# Shaping a minibinder against pre-mRNA-splicing factor 18

Target, pre-mRNA-splicing factor 18 from Sordariomycetes: MFGESHRGRLRRYRRLTTVVTAGPIPTTLRLVDEADMKVPETVPQSREERKYLFRQLASYFTMVLREWEAALAREHQQQLAQQKQGEDGSPTGQQQQQLTFASKAAISAMTSSRDNMRPLFRRFEQGDLEDDILRPMVEIVRAAQERRYVDANDGYLRLSIGKAAWPIGVTMVGIHERSAREKLHAGGERSHIMGDEVTRKYLQSIKRCLTFAQVRWPPEDIRQLMG

Starting binder, 89 residues: SSREERITRLIIRRRRRQLRRLYRKLGDKLSGKNKKKLRQAKEIFDEELKNRNYSPLTGANIAFNAFDDIEDDLPDDARELYFELLRRR

Computed backbone of the complex, before any changes:
Amino acid sequence: MFGESHRGRLRRYRRLTTVVTAGPIPTTLRLVDEADMKVPETVPQSREERKYLFRQLASYFTMVLREWEAALAREHQQQLAQQKQGEDGSPTGQQQQQLTFASKAAISAMTSSRDNMRPLFRRFEQGDLEDDILRPMVEIVRAAQERRYVDANDGYLRLSIGKAAWPIGVTMVGIHERSAREKLHAGGERSHIMGDEVTRKYLQSIKRCLTFAQVRWPPEDIRQLMG
Amino acid sequence: SSREERITRLIIRRRRRQLRRLYRKLGDKLSGKNKKKLRQAKEIFDEELKNRNYSPLTGANIAFNAFDDIEDDLPDDARELYFELLRRR
Repeated sequence: MFGESHRGRLRRYRRLTTVVTAGPIPTTLRLVDEADMKVPETVPQSREERKYLFRQLASYFTMVLREWEAALAREHQQQLAQQKQGEDGSPTGQQQQQLTFASKAAISAMTSSRDNMRPLFRRFEQGDLEDDILRPMVEIVRAAQERRYVDANDGYLRLSIGKAAWPIGVTMVGIHERSAREKLHAGGERSHIMGDEVTRKYLQSIKRCLTFAQVRWPPEDIRQLMG
Repeated sequence: SSREERITRLIIRRRRRQLRRLYRKLGDKLSGKNKKKLRQAKEIFDEELKNRNYSPLTGANIAFNAFDDIEDDLPDDARELYFELLRRR
């Protein structure tokens, strides 16, 4: 079998220097335009309004994730363009490899966050997201849409602290009455929402989306930049 | 863009301050693995604040994940202090 043609080798070179992901989270929901994405201040009571809210949330996260991916890709291409090419018109292999590795690592972090949100989109489609999660999520998203990222982050922190201990990753050093000696680990009927790994991961992914969102949609009041 | 780079560096500067507080206040409760993750994140932040031609969003994205990894591993009594330290500027 003969080796790859010159044109085929050039295509492979470009693929090695281009970062590609699996694309947006697939959903059966009819997404809404950006002009319609702004969620209400509170969770609506009617079933039809709640269904629309789930479309707004899915649309918002889809947009943020798309913008996040695009920003990382643009930064990667800008770095490649600033780099001098090798003597034969191709990038130097080692330098190109290091830039591609860094970009792939950053893209992997974004795609991991996107993948962790897939179960959340299933909850949006089924309409079965409980109010203990949905209400704070609406508050977080509304604050972010108004570019109040400190307020959005405070909403995430309130979810994370909650009334119950996180049962995962406990070490022998934990001595707080609320964490180590509470029956939340052993007999509580209602565990902390962050104790469920699937739920924790998509809430943490929302936090990561907020970190990017404040770069893309910066607040006018710089005191609203979260850390 | 230039604006996005400036905002990203402001966020990095704040996260670096938070990282220093974390290490000082919670270092005894962190595993050696998590301490190493924080040192690596600090090195990325230091380089991003120093190097104007580096890819600040790319570097920040890698370094910010270290904070999330630590959230999962902290003992419960340390998580409240961890989140309080992240609220401060």

The site is largely helical. Binder helix 1 lies against target Q214, V215 and the C-terminal loop. Helix 3 runs from a mostly nonpolar patch around target L72, A106 and F212 to the basic target residues R200, K201 and R208. Helix 4 covers target L157 and I161.

All structures and outcomes here come from computation rather than measurement. Each candidate makes one or more swaps in the running best, which is initially the starting binder.

## Helix 1 and the surrounding interface

R3→P is predicted to bind about as well as the running best. Binder R3 only grazes target P218, and proline makes no lasting contact, so there is probably little to lose here. The swap is not kept.

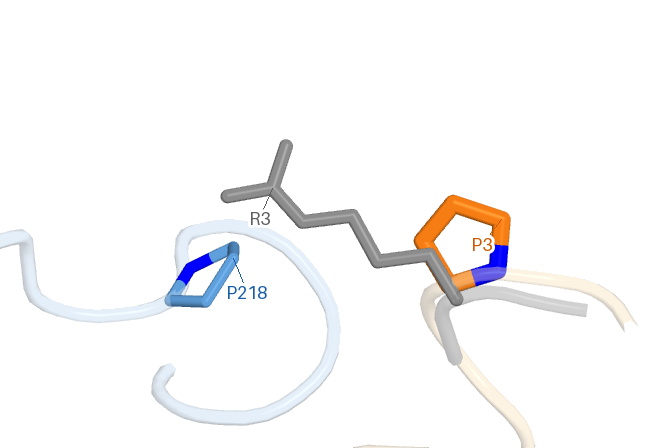
R3→P near target P218, with the old side chain gray, the new one orange and target residues blue. In every panel, a dashed line is a polar contact in that particular model; the text follows the consensus of the predictions, so the two can differ.

If I11→L + R15→V + E71→Y + E80→Q is introduced, the predicted verdict is severe impairment. Binder L11 only brushes target Q214, where isoleucine packs, and V15 loses arginine's hydrogen bonds to target T211 and G227. Binder Y71 gives up hydrogen bonds to target Y156 and Q204 to lie against M194 and R200. Binder Q80 reaches target W166 and M172 in a shifted pose. Blame cannot be assigned to any one swap.

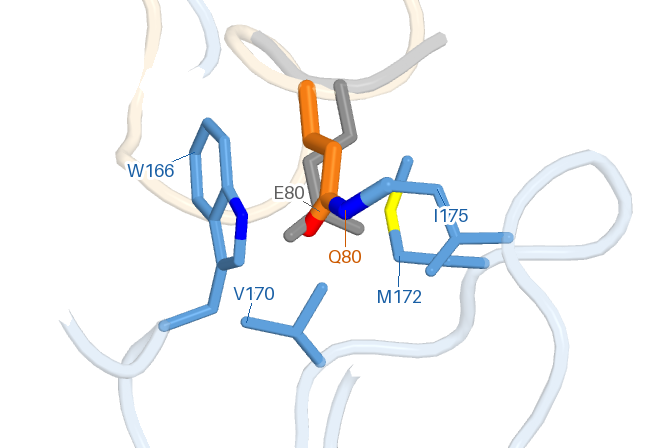
E80→Q among target W166, V170, M172 and I175, with the old binder laid onto the new pose.

Judged against the running best, the R15→Q + N53→G + N61→D + N65→A candidate has a looser modelled hold. Binder Q15 still touches target G227 but forms no hydrogen bond. Likewise, binder D61 stays against target A106 but loses asparagine's hydrogen bonds to that backbone and to target W68. Aspartate cannot donate to a backbone carbonyl, which may contribute. The other swaps remove only faint contacts.

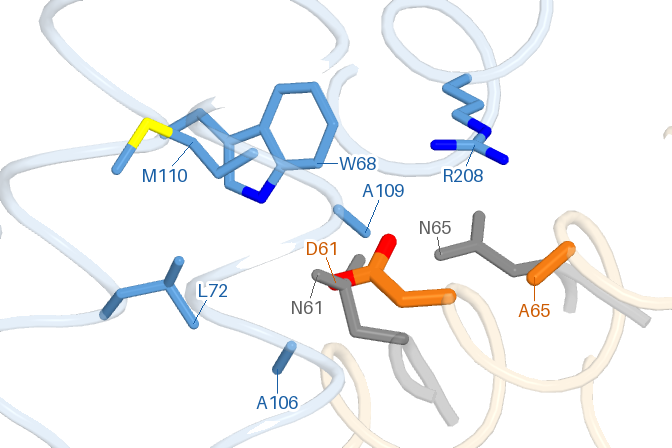
N61→D + N65→A with target W68, A106, A109 and R208.

In comparison to the running best, the binder carrying E80→I shows a loss of predicted affinity. Glutamate scarcely meets target I161, whereas isoleucine packs against target L184 as the pose shifts. A new nonpolar contact need not help when the rest of the binder moves too.

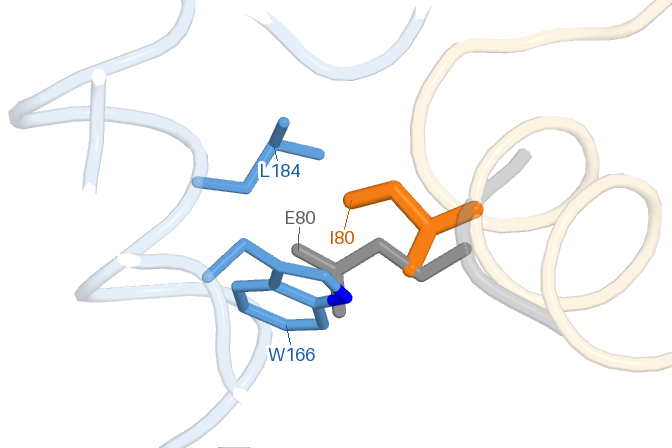
E80→I near target W166 and L184, with the old binder laid onto the new pose.

R15→Q + Y54→N + S55→E + E80→A is flagged as probably looser in the model. Binder Q15 again lacks arginine's hydrogen bonds. Binder E55 loses serine's hydrogen bond to target Q79 and places an acid beside target E75, a plausible source of repulsion. Binder N54 and A80 make only glancing contacts.

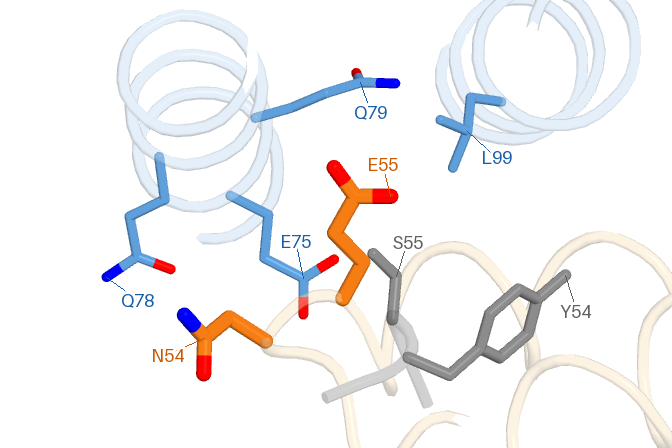
S55→E + Y54→N with target E75, Q78, Q79 and L99.

If Q18→N is introduced, binding is expected to suffer. The shorter amide loses a marginal contact with target G227, and binder I7 leaves target V215. Such small changes do not fully explain the result.

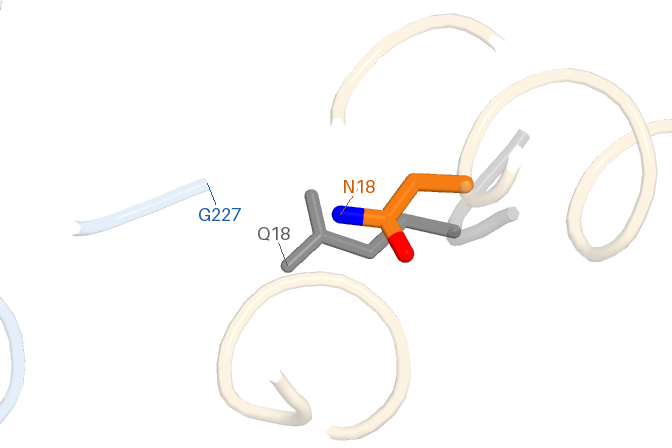
Q18→N beside target G227.

Judged against the running best, the I11→H candidate's predicted hold is far looser. Histidine replaces packing against target Q214 with a hydrogen bond to it, while binder E4 and I7 both lose target V215. The polar ring apparently seats helix 1 less well than a compact aliphatic side chain does.

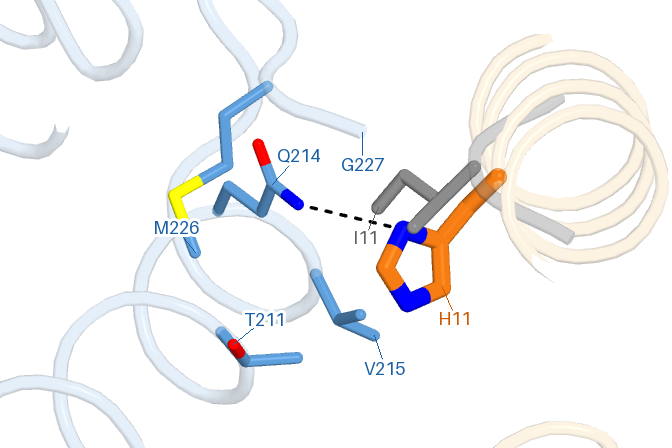
I11→H among target T211, Q214, V215, M226 and G227.

The binder carrying I11→Y + Y54→L + P56→K + E80→Y shows a large loss of computed affinity. Binder Y80 gains broad packing that includes target I161, W166 and L184, but Y11 only skims target Q214 and its neighbours. Binder L54 and K56 have no stable partners. As with leucine and histidine at position 11, binder E4 and I7 come away from target V215, suggesting a shared problem.

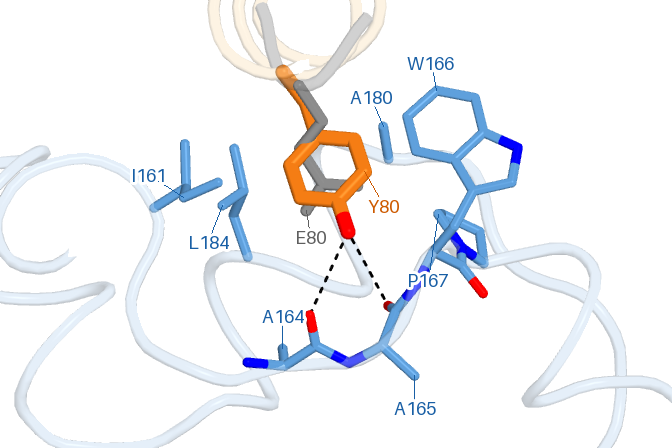
E80→Y with target I161, W166, P167, A180 and L184, the old binder laid onto the new pose.

## The faces of helices 3 and 4

F83→M is predicted to bind more loosely than the running best, which is still the starting design. Methionine keeps the ring's contacts with target L157, I161 and W166 but misses S160, and binder E71 loses its hydrogen bond to target Q204. A flat, rigid ring probably covers this patch better than a flexible chain.

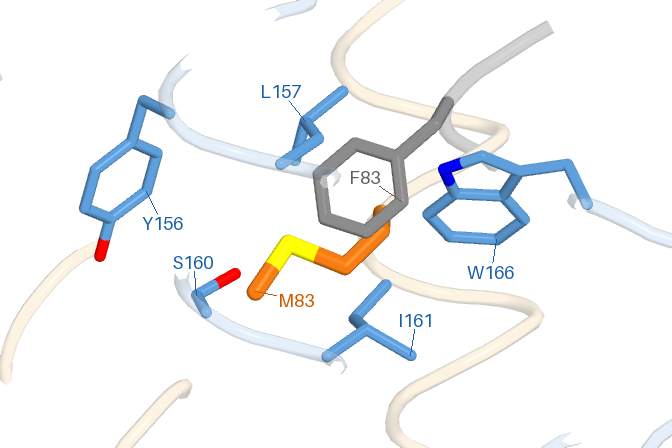
F83→M against target L157, S160, I161 and W166.

If L57→I is introduced, the predicted verdict is essentially no change. Isoleucine retains packing with target L72 and F212 and the backbone hydrogen bond to target E75, while losing A71 and reaching V215. The patch seems to accept either isomer, and leucine stays.

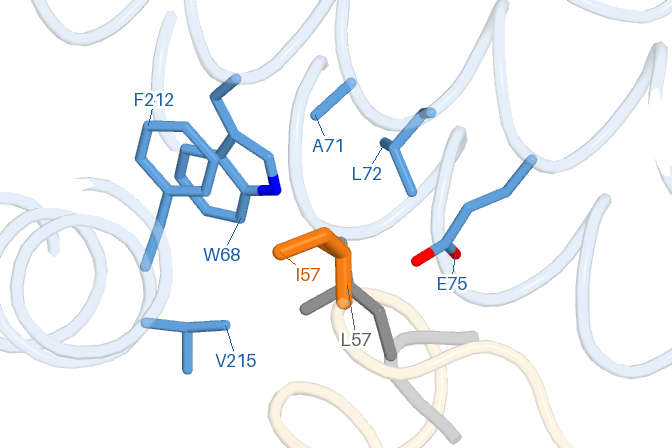
L57→I among target A71, L72, E75, F212 and V215.

Judged against the running best, the E71→D candidate's modelled hold is much looser. Glutamate hydrogen-bonds to target Y156 and Q204, whereas aspartate, one methylene shorter, reaches only Q204. The pose shifts, and a new salt bridge from binder D69 to target R208 does not compensate. Since charge is conserved, reach is the likely issue.

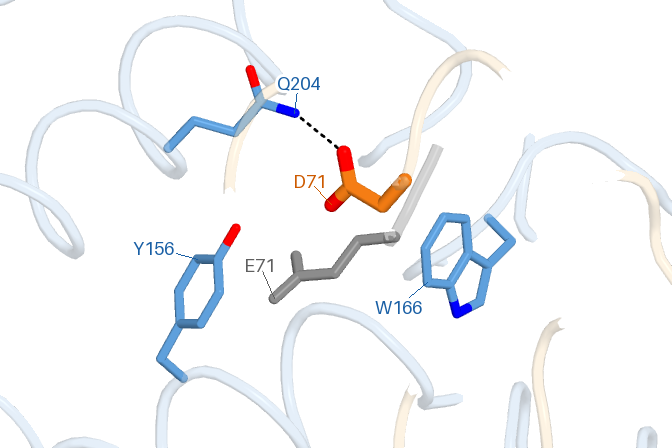
E71→D with target Y156, W166 and Q204.

In comparison to the running best, the binder carrying L57→N + E71→K + D73→K + D77→G loses predicted affinity. Binder N57 hydrogen-bonds to target E75 but gives up leucine's packing with A71 and L72. Binder K71 keeps target Q204 and loses Y156, bringing positive charge into an already basic region. Binder positions 73 and 77 have no persistent contact before or after.

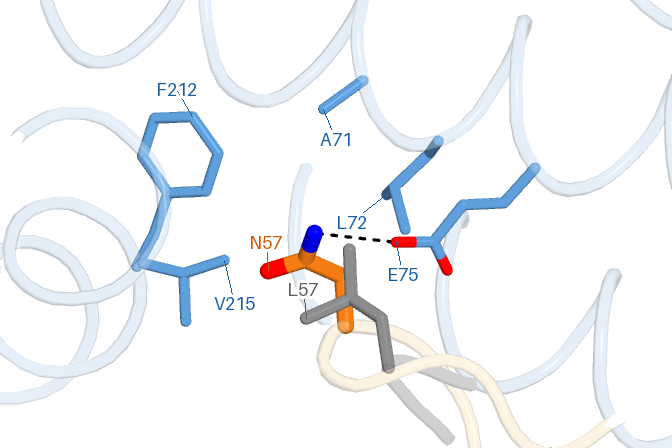
L57→N among target A71, L72, E75, F212 and V215.

R15→T + N53→Q + P56→H + D68→R is flagged as far looser in the prediction. The salt bridge from binder D68 to target R208 gives way to a close pair of positive charges, although R68 finds a hydrogen bond to target S112. Binder T15 loses arginine's hydrogen bonds, Q53 has no partner, and H56 meets target V215. Repulsion is a reasonable suspect, but it is not tested alone.

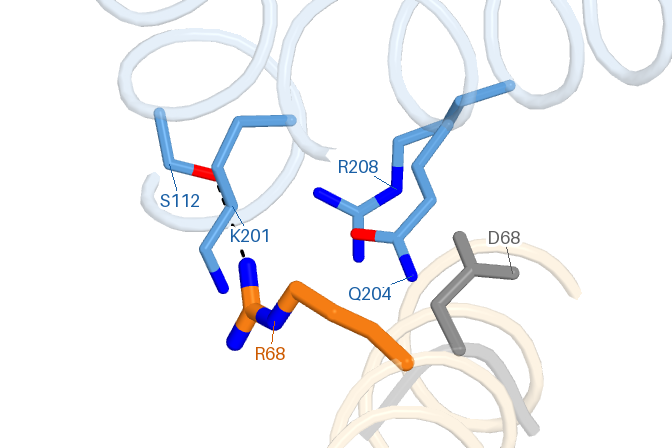
D68→R near target S112, K201, Q204 and R208, with the old binder laid onto the new pose.

## The loop before helix 3 and the helical contacts

If Y54→V is introduced, the predicted verdict is improvement. Neither side chain holds a lasting target contact, so the effect appears indirect. Elsewhere, binder L57, F64 and E71 gain packing with target V215, M226 and Y156, respectively, while some contacts lapse, including that of binder T58 with target A106. Valine may let the loop settle differently, though the contacts do not establish why. This candidate becomes the running best.

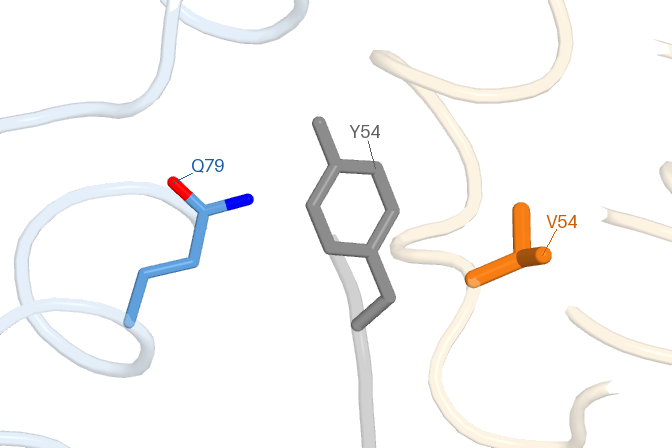
Y54→V near target Q79.

Judged against this new running best, the R3→P + I62→L + F83→Y + L86→Y candidate's computed hold is far looser. Binder Y83 loses phenylalanine's contacts with target L157 and W166, while Y86 keeps L157 and extends to target N153 and K207. Binder L62 gains packing with target A102 and A105, and P3 loses target P218. The neighbouring tyrosines may crowd each other, but the swaps cannot be separated.

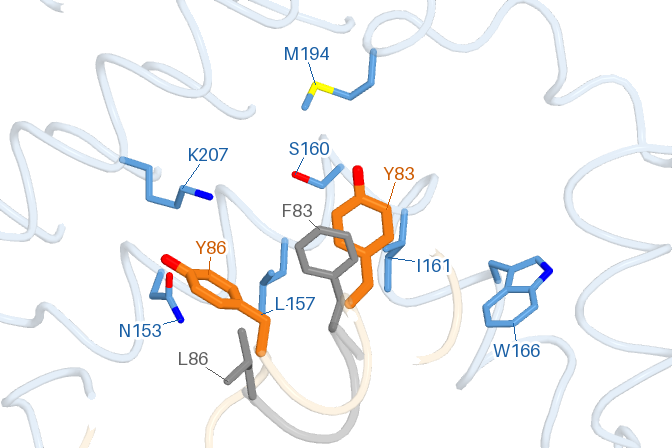
F83→Y + L86→Y with target N153, L157, S160, I161, W166 and K207.

In comparison to the running best, the binder carrying I11→V + R14→A + S55→G + A60→N shows a gain in predicted affinity. Binder V11 keeps target Q214 and adds G227. Binder A14 surrenders hydrogen bonds to the backbone of target I222 and L225, G55 loses the one to target Q79, and N60 merely grazes target T211. The pose shifts, with binder E4 forming a salt bridge to target R74 and binder V54 settling against target L99 and A102. Smaller side chains may permit this seating, though no single swap can claim the credit. All are carried forward.

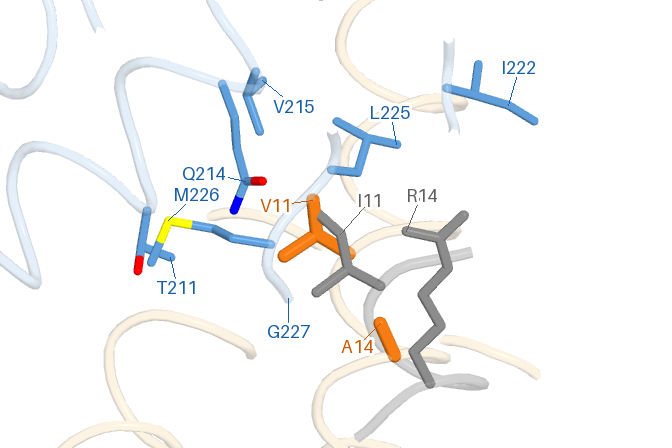
I11→V + R14→A with target Q214, I222, L225 and G227.

E4→M + L57→N + F64→Y + D68→W is modelled as probably indistinguishable from the running best, although it adopts a different pose. Binder M4 and W68 exchange salt bridges for packing with target P218 and T211, respectively. Binder N57 leaves the nonpolar patch while holding target E75, and Y64 spreads over target W68, A105, A106 and A109. New packing may offset the losses. These swaps are not kept.

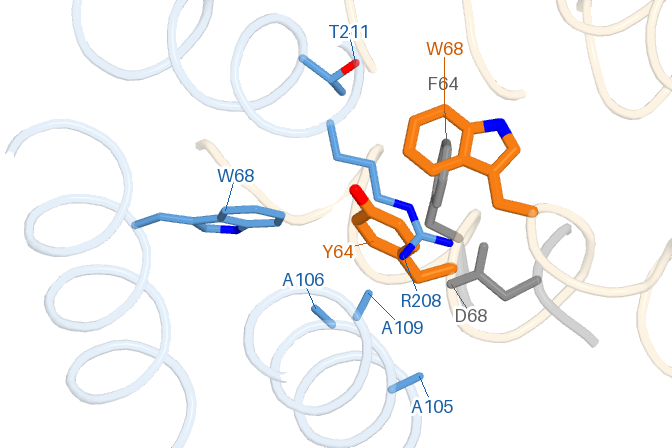
F64→Y + D68→W with target W68, A105, A106, A109, R208 and T211, the old binder laid onto the new pose.

## The interface as a whole

The best design carries I11→V + R14→A + Y54→V + S55→G + A60→N. It is predicted to bind far better than the start, with a confidently modelled interface.

Final binder: SSREERITRLVIRARRRQLRRLYRKLGDKLSGKNKKKLRQAKEIFDEELKNRNVGPLTGNNIAFNAFDDIEDDLPDDARELYFELLRRR

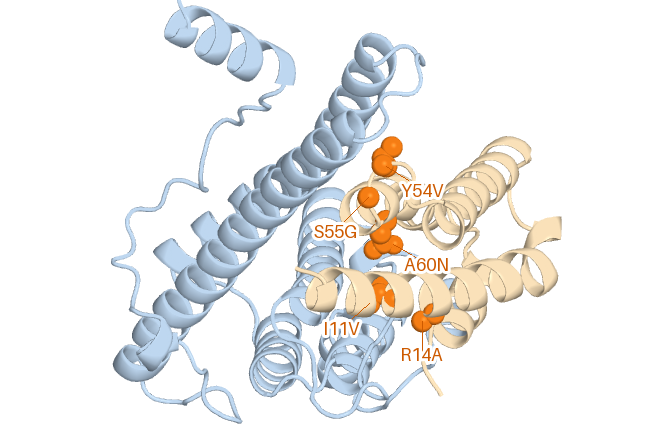
The final complex, with the target pale blue, the binder pale orange and side chains that differ from the start as orange spheres.

On binder helix 1, the predictions favor a compact, β-branched residue at position 11, with E4 and I7 resting against target V215. Leucine, histidine and tyrosine at 11 all accompany large losses. Binder Q18 fares better than asparagine beside the target's C terminus. Binder R15 also seems worth keeping, although it is never changed alone.

In the loop, they favor valine over tyrosine at binder position 54. On helix 3, leucine or isoleucine at 57 suits target L72 and F212, while binder T58 and N61 supply hydrogen bonds to target E75 and W68. Binder D68, E71 and D72 complement the target's basic stretch from R200 to R208, with glutamate's full length preferred at 71. A positive charge at 68 is best avoided, and the candidate with tryptophan there breaks even in another pose.

On helix 4, the predictions favor phenylalanine at binder position 83 over target L157, S160 and I161, and they give no reason to replace E80 in pursuit of extra packing. Overall, they favor matched charge, sufficient reach and side chains that let all three contacting helices sit against the target together.